# Fitting a minibinder to a Nitrospira DUF4258 protein

A surface that mixes oily, aromatic and charged groups poses a chemical problem: a binder must cover the nonpolar parts without leaving polar groups stranded away from water. Our target, a DUF4258 domain-containing protein from an unclassified Nitrospira, presents such a surface on its strands and neighboring loops. The binder is a 70-residue helical minibinder.

Target sequence: MATSPIENIIYASPEKLREIYKKSQYPKLIREGKLTREILKDNELDAERLNETDFPSGTRTQTIIYYDFSNAELYVKVHQYVLPNGNIAGSGKPDPKVIVHNGIRYCFASPGSDLLQQT

Starting binder: QELSLSERILRSFRRNLKNAGLDPETPKTKAEWNAVLARLKKKDPRLAVRQKIILAVAGEDNPLLRVFDQ

In silico complex, binder last:
């Protein structure tokens, strides 16, 4: 109602975020189409980025949020590279960057970041 | 540039306020942000939820949102 939640933020490695995502309800809710999907970023990689990654020409970088209008504490932001054939590159699964799980907001931090020292 | 994502989010926020018939001026404080979101919620509850989530997921890239963590 009038109360804004005080969100606890924990910075986590990519591996920890993937573990949290996999154990959460998000994969099931997404497969079942029960979350609103919104693309925040969707760009074709330029030549410099293609050379850095060895991805084929036509690969797209996407940032997507999944959320529920009835529950502001249920959302996940993911990143993915989508190959020209439509498949997700790498592991074949999106990379969670922000995820709310059990009332805690977990946020990506680069390996070696000072933010990870506090977990 | 580091503000490009944050600027796009702020532009989208201002556009949503304007479309809801609200003043598009950017809030400067946490209290002003909360007041604007509360007014948006009365006009368009679904957009208010969406906007709150977008602001939350942009936090590390938006200096204005880092102020809300204090």
């Amino acid at each position: 109602m009038a109360t804004s939640p005080i969100e606890n933020i924990i910075y986590a490695s990519p591996e920890k975020l993937r573990e949290i995502y996999k154990k959460s309800q998000y994969p099931k809710l997404i497969r079942e189409g029960k979350l609103t999907r919104e693309i925040l970023k969707d760009n074709e990689l330029d030549a410099e980025r293609l050379n850095e990654t060895d991805f084929p020409s036509g690969t797209r970088t996407q940032t997507i949020i999944y959320y529920d209008f009835s529950n502001a504490e249920l959302y996940v932001k993911v990143h993915q590279y989508v190959l020209p054939n439509g498949n997700i590159a790498g592991s074949g699964k999106p990379d969670p960057k922000v995820i709310v799980h059990n009332g805690i907001r977990y946020c990506f931090a680069s390996p070696g970041s000072d933010l990870l020292q506090q977990t | 540039q580091e503000l490009s994502l944050s600027e796009r989010i702020l532009r989208s926020f201002r556009r949503n306020l304007k479309n809801a018939g609200l003043d598009p001026e950017t809030p400067k404080t946490k209290a002003e942000w909360n007041a604007v979101l509360a007014r948006l919620k009365k006009k368009d509850p679904r957009l208010a939820v969406r906007q709150k989530i977008i602001l939350a997921v942009a936090g590390e890239d938006n200096p204005l949102l880092r102020v809300f963590d204090q």

All structures here are predicted, and every effect on binding is judged from those models rather than measured. The starting design has no reliably modelled position on the target. Each mutant is made from the best design so far and compared with it, and substitutions always refer to the binder.

## The target's N-terminal segment and the strands around R105

Under A56E, in helix 3, predicted binding to the target is better. The alanine version offers no dependable contacts to compare. Glutamate hydrogen-bonds to the target's Y75 and I6 backbone and lies against Y75 and R105, while its own backbone bonds to R105. A carboxylate that links a loop to a strand plausibly helps settle the binder in one place. E56 is carried forward.

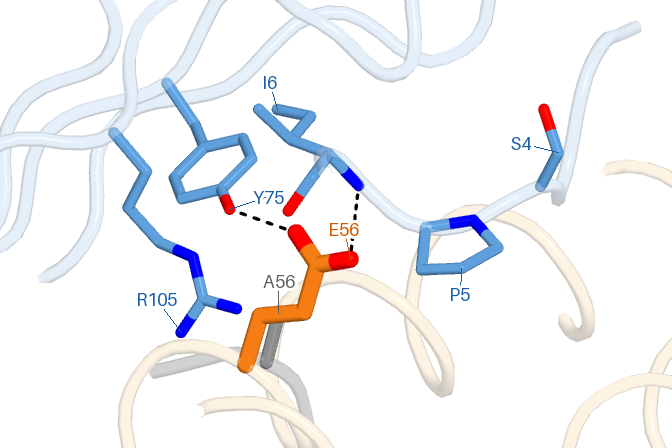
A56E beside target I6, Y75 and R105, with the old side chain gray, the new one orange and target residues blue, as in all the close-ups. Only one of the repeated predictions is pictured each time, with dashes for its possible hydrogen bonds; only those that persist from model to model count as bonds in the text.

It is the D69W mutant, altered in helix 4, that we assess next, and its predicted binding is stronger than that of the best design so far. Aspartate touches target I9, hydrogen-bonds to Y11 and forms a salt bridge with R105. Tryptophan instead covers target Y11, V98 and C107, with a backbone hydrogen bond to Y11. Binder E56 takes over the salt bridge, though it loses its backbone bond to R105. The large ring probably suits this mostly nonpolar patch, and it stays.

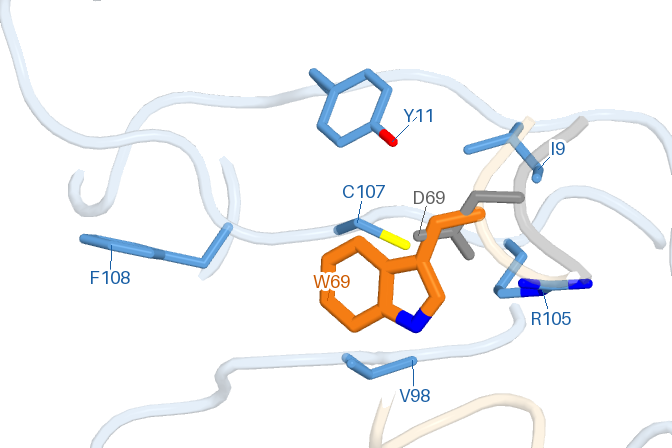
D69W with target I9, Y11, V98, R105 and C107.

K41E plus I54M versus the best design so far: stronger in the prediction. In helix 2, lysine contacts target M1 and T3 and bonds to the M1 backbone; glutamate bonds to T3 and the A2 backbone. In helix 3, position 54 moves from target I65 to L40, while binder I53 picks up I65. Both the new polar pairing and the wider nonpolar coverage could help, but we cannot divide the credit. Both substitutions are kept.

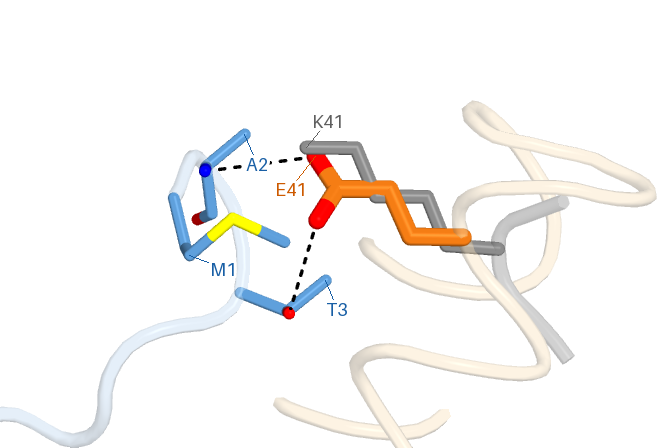
K41E beside target M1, A2 and T3.

## Helix 3 and its neighbors on the strand surface

If you make I53V and E60N in this binder, predicted binding goes up. The smaller valine keeps isoleucine's contacts with target I65, Y67 and Y75, and binder V57 now reaches I65 too. In the following loop, E60 has no lasting partner and asparagine only grazes target Y11. Trimming position 53 may let the helix sit more snugly, although the contacts explain little and neither change is isolated. The pair is retained.

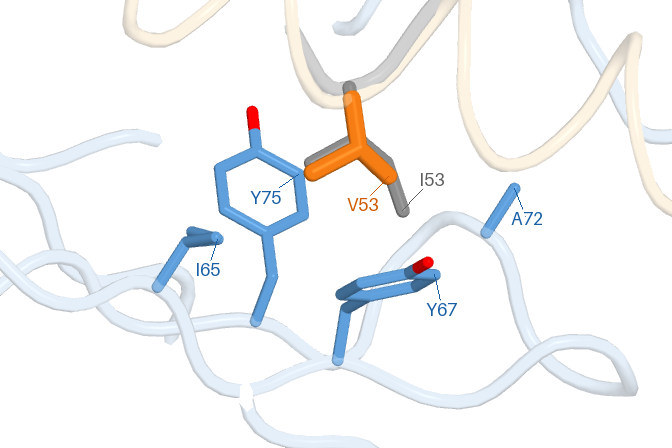
I53V with target I65, Y67, A72 and Y75.

Should M54K and E56I be made, modelled recognition of the target will deteriorate sharply. The mutant has no trustworthy placement, so we can only reason from what is removed. M54 by now rests on target L40 and I65, unpromising company for a charged lysine. Isoleucine cannot reproduce the side-chain bonds from E56 to target I6, Y75 and R105. Either change could be responsible, and neither is kept.

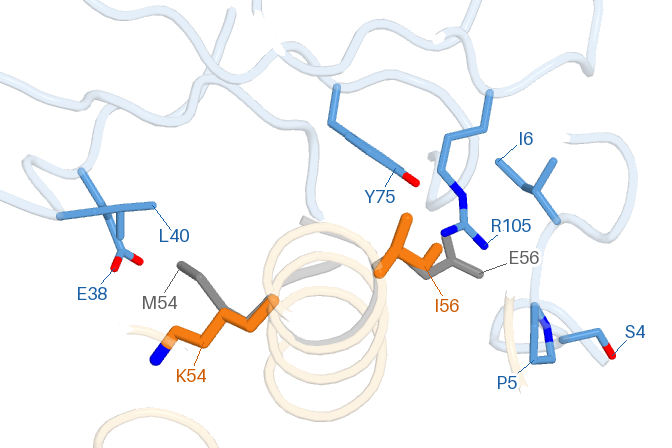
E56I and M54K laid onto the earlier design's pose, with target I6, L40, Y75 and R105.

Under E56A alone, predicted binding is worse. Alanine still touches target Y75 and keeps the backbone bond to R105, but the carboxylate's hydrogen bonds and salt bridge disappear. Binder E41 and K52 also lose their hold on target T3, and a new salt bridge from binder K30 to target E7 apparently does not compensate. In this background glutamate seems to help secure the N-terminal segment, so it stays.

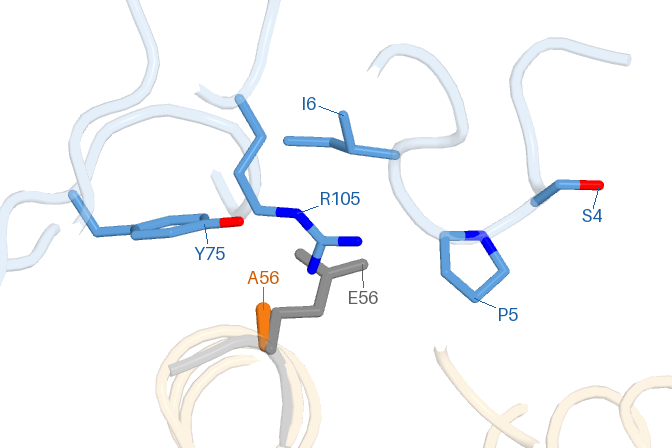
E56A with target P5, I6, Y75 and R105.

The mutant assessed next carries V53Y and M54K, and its predicted binding is far weaker than that of the best design so far. No reliable complex emerges. Tyrosine may be too bulky for the space valine fills among target I65, Y67 and Y75, and lysine again replaces a nonpolar contact with a charge. Both mutants containing M54K fare badly, which makes it suspect, but it is never tested alone. Both changes are dropped.

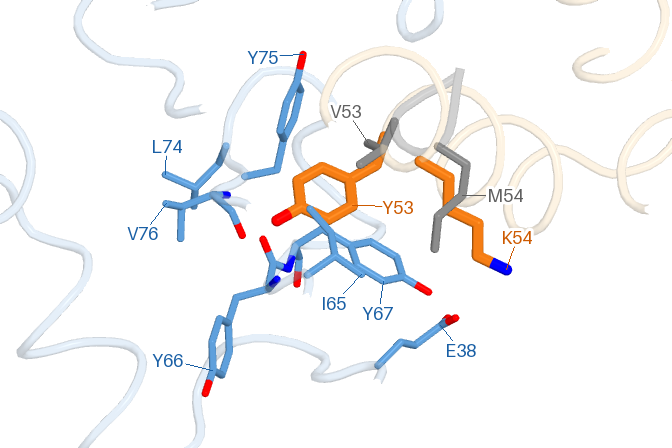
V53Y and M54K laid onto the earlier design's pose, with target E38, I65, Y67 and Y75.

E56A with W69I versus the best design so far: much weaker by prediction. Position 56 retains only its backbone bond to target R105. Isoleucine finds no consistent partner, whereas tryptophan covers target Y11, V98 and C107. Because the loss exceeds that of E56A alone, we can assign the extra cost to W69I. Being hydrophobic is apparently insufficient here without the reach of the ring. The pair is discarded.

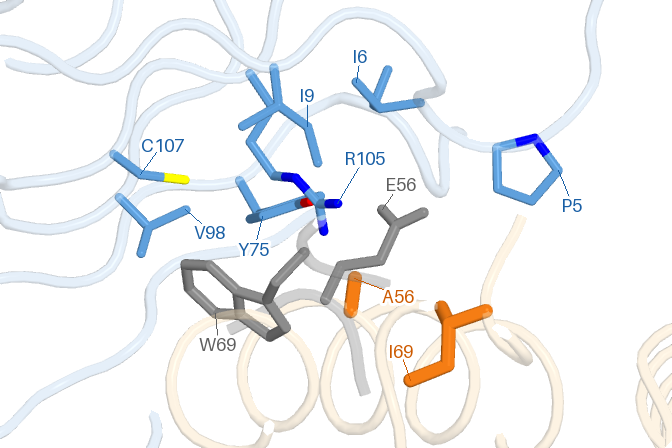
E56A and W69I with target I9, Y75, V98, R105 and C107.

If you make V49S and E56L, predicted binding drops steeply, and the binder can no longer be placed with confidence. V49, in helix 3, normally contacts target F69 and A72, and small, polar serine would cover them poorly. Leucine, meanwhile, gives up the polar bonds of the E56 side chain. These effects cannot be separated, and neither substitution survives.

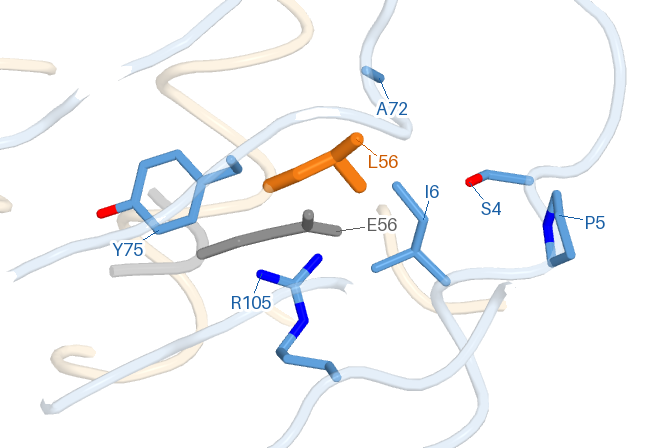
E56L with target I6, A72, Y75 and R105.

Should K52H and V57T be introduced into helix 3, recognition is expected to deteriorate greatly. Lysine touches target T3, P5 and A72 and bonds to the A72 backbone; the shorter histidine keeps only P5. Threonine preserves valine's contacts with target I65, Y75, K77 and V98, but brings a hydroxyl into largely nonpolar surroundings. Lost reach or the cost of burying that hydroxyl could explain the result. K52 and V57 remain.

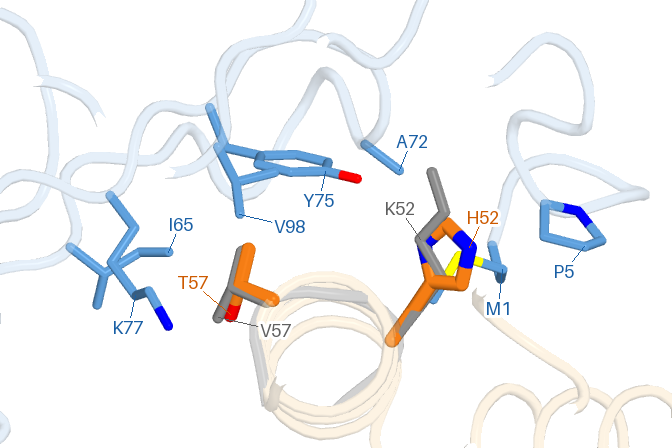
K52H and V57T with target P5, I65, A72, Y75, K77 and V98.

## The edges of the site, at E38 and I6

Under S12R, in helix 1, computed binding is far worse. Serine makes no regular contact, whereas arginine forms a salt bridge with target E38. Binder R50 loses its contact with E38, as M54 gains one. The arginines may compete for the same acid, but the contacts do not clearly explain so large a loss. An added salt bridge need not mean a better interface, and serine is kept.

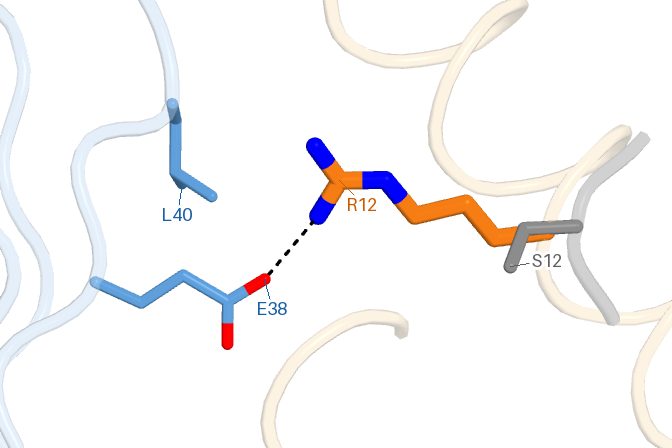
S12R beside target E38 and L40.

It is E56A combined with F68L that we assess here, and predicted binding is stronger than that of the best design so far. Alanine again sheds glutamate's polar side-chain bonds. In helix 4, phenylalanine lies against target P5, while leucine meets I6 and keeps the backbone bond to R105. Binder K30 gains contact with I6 and hydrogen bonds to its backbone and to N8, although V53 and M54 let go of target I65.

Since E56A alone is unfavorable, F68L earns the credit in this alanine background. Leucine may let the N-terminal segment settle differently, making glutamate dispensable. Both changes go forward.

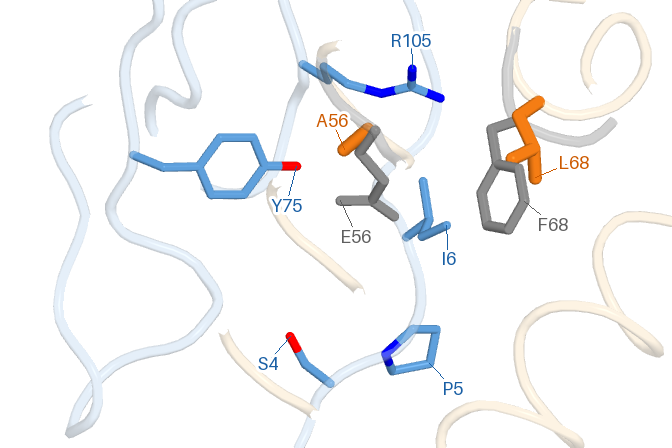
E56A and F68L with target P5, I6, Y75 and R105.

## Around Y67 and the F69 loop, and the outer rim

P45Y plus Q70M versus the best design so far: far weaker in the model, with no dependable binding position. P45, at the start of helix 3, only brushes target M1 and T3, and the terminal Q70 only brushes I9. Such light contacts do not explain the loss, though replacing proline might disturb the start of the helix. Neither change is adopted.

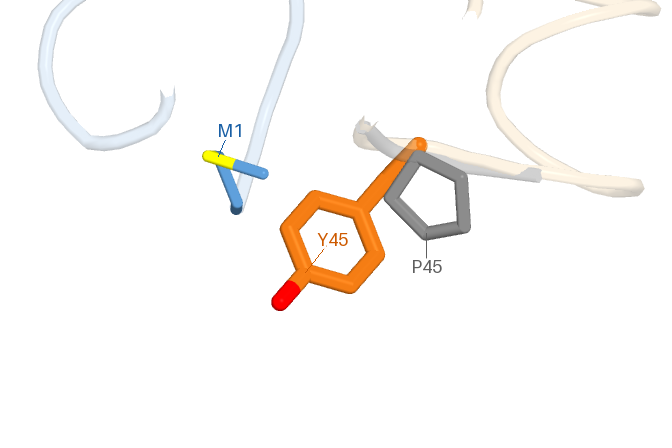
P45Y laid onto the earlier design's pose, beside target M1.

If you make V53M alone, predicted binding falls a long way, and the placement becomes uncertain. Valine sits against target Y67 and Y75. Methionine is also nonpolar, but longer and more flexible. Together with the isoleucine and tyrosine mutants, this suggests a tight space suited to a compact side chain. Valine stays.

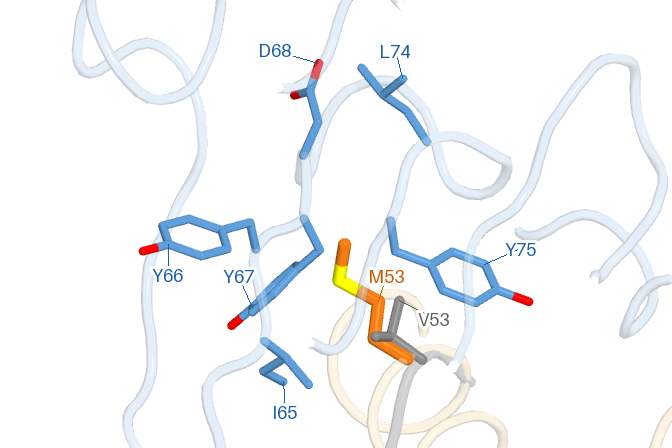
V53M laid onto the earlier design's pose, with target I65, Y67 and Y75.

Should V49A and L68M be made, predicted recognition will deteriorate markedly, leaving no credible arrangement of the complex. Alanine offers less surface to target M1, F69 and A72 than valine does, and methionine may fit against target I6 less well than branched leucine. We cannot tell which matters more, and both are set aside.

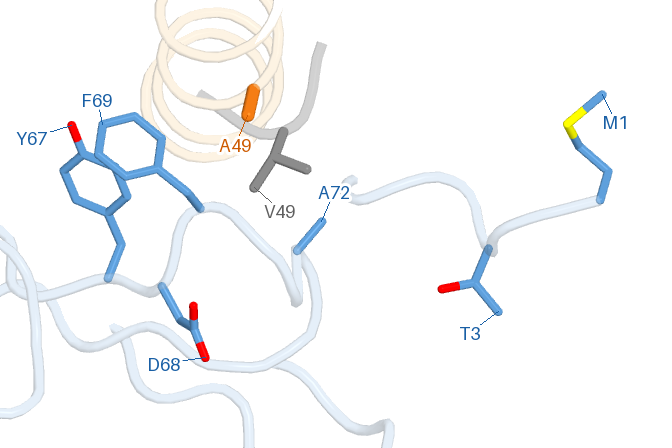
V49A with target M1, Y67, F69 and A72.

Under R8I and R46F, binding is predicted to be much worse, again without a reliable placement. R8, in helix 1, hydrogen-bonds to the backbone of target L40, which an isoleucine side chain cannot do. R46, in helix 3, lies against target F69. Phenylalanine might seem a natural partner there, but the paired substitutions also trade soluble charges for oily surface. Their shares are unknown, and both arginines stay.

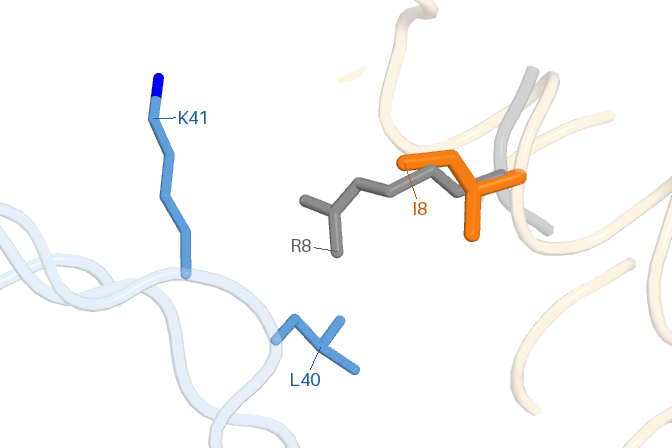
R8I laid onto the earlier design's pose, beside target L40 and K41.

The V49Q mutant is assessed next, and its computed binding is far weaker than that of the best design so far. The model finds no convincing position for it. Glutamine puts a longer, polar side chain where valine meets target M1, F69 and A72. This single substitution supports what the serine and alanine mutants only suggest: the spot seems to prefer valine's size and nonpolar character. V49 is retained.

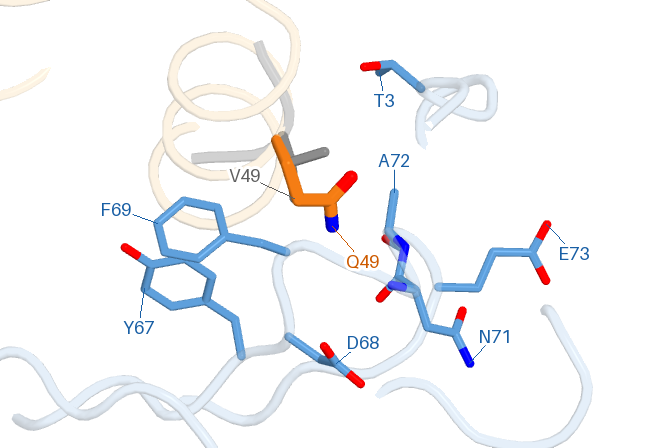
V49Q laid onto the earlier design's pose, with target Y67, F69 and A72.

## What this target wants from a binder

The overall best design is the E56A and F68L mutant. Relative to the start, it carries K41E, I53V, I54M, E60N, F68L and D69W, with position 56 back at alanine. Its predicted binding is far better, and its interface is modelled with confidence.

Final binder: QELSLSERILRSFRRNLKNAGLDPETPKTKAEWNAVLARLEKKDPRLAVRQKVMLAVAGNDNPLLRVLWQ

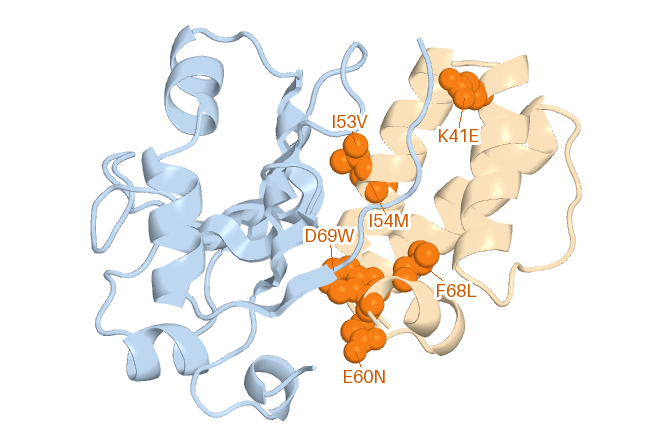
The whole final complex, with the target pale blue, the binder pale orange and side chains that differ from the start as orange spheres.

The predictions favor compact nonpolar side chains along helix 3: V49 against target M1, F69 and A72, V53 against Y67 and Y75, and V57 against I65, Y75, K77 and V98. M54 extends that surface to target L40. From helix 4, they favor a large aromatic ring at 69, finally lying on target I9 and C107, and leucine at 68 against target I6. Position 56 depends on context: glutamate is preferred with binder F68, while alanine does well with L68.

Around this core, the favored design uses polar side chains. Binder K30, N34, E41 and K52 hydrogen-bond to the target's N-terminal backbone, R8 bonds to the backbone of target L40, and R50 pairs with target E38. These roles rest mainly on modelled contacts and paired substitutions.

The predictions argue most clearly against glutamine at binder position 49, methionine at 53, isoleucine at 69 and arginine at 12. More tentatively, they discourage lysine at 54, a shorter side chain at 52, a hydroxyl at 57, and isoleucine or leucine at 56.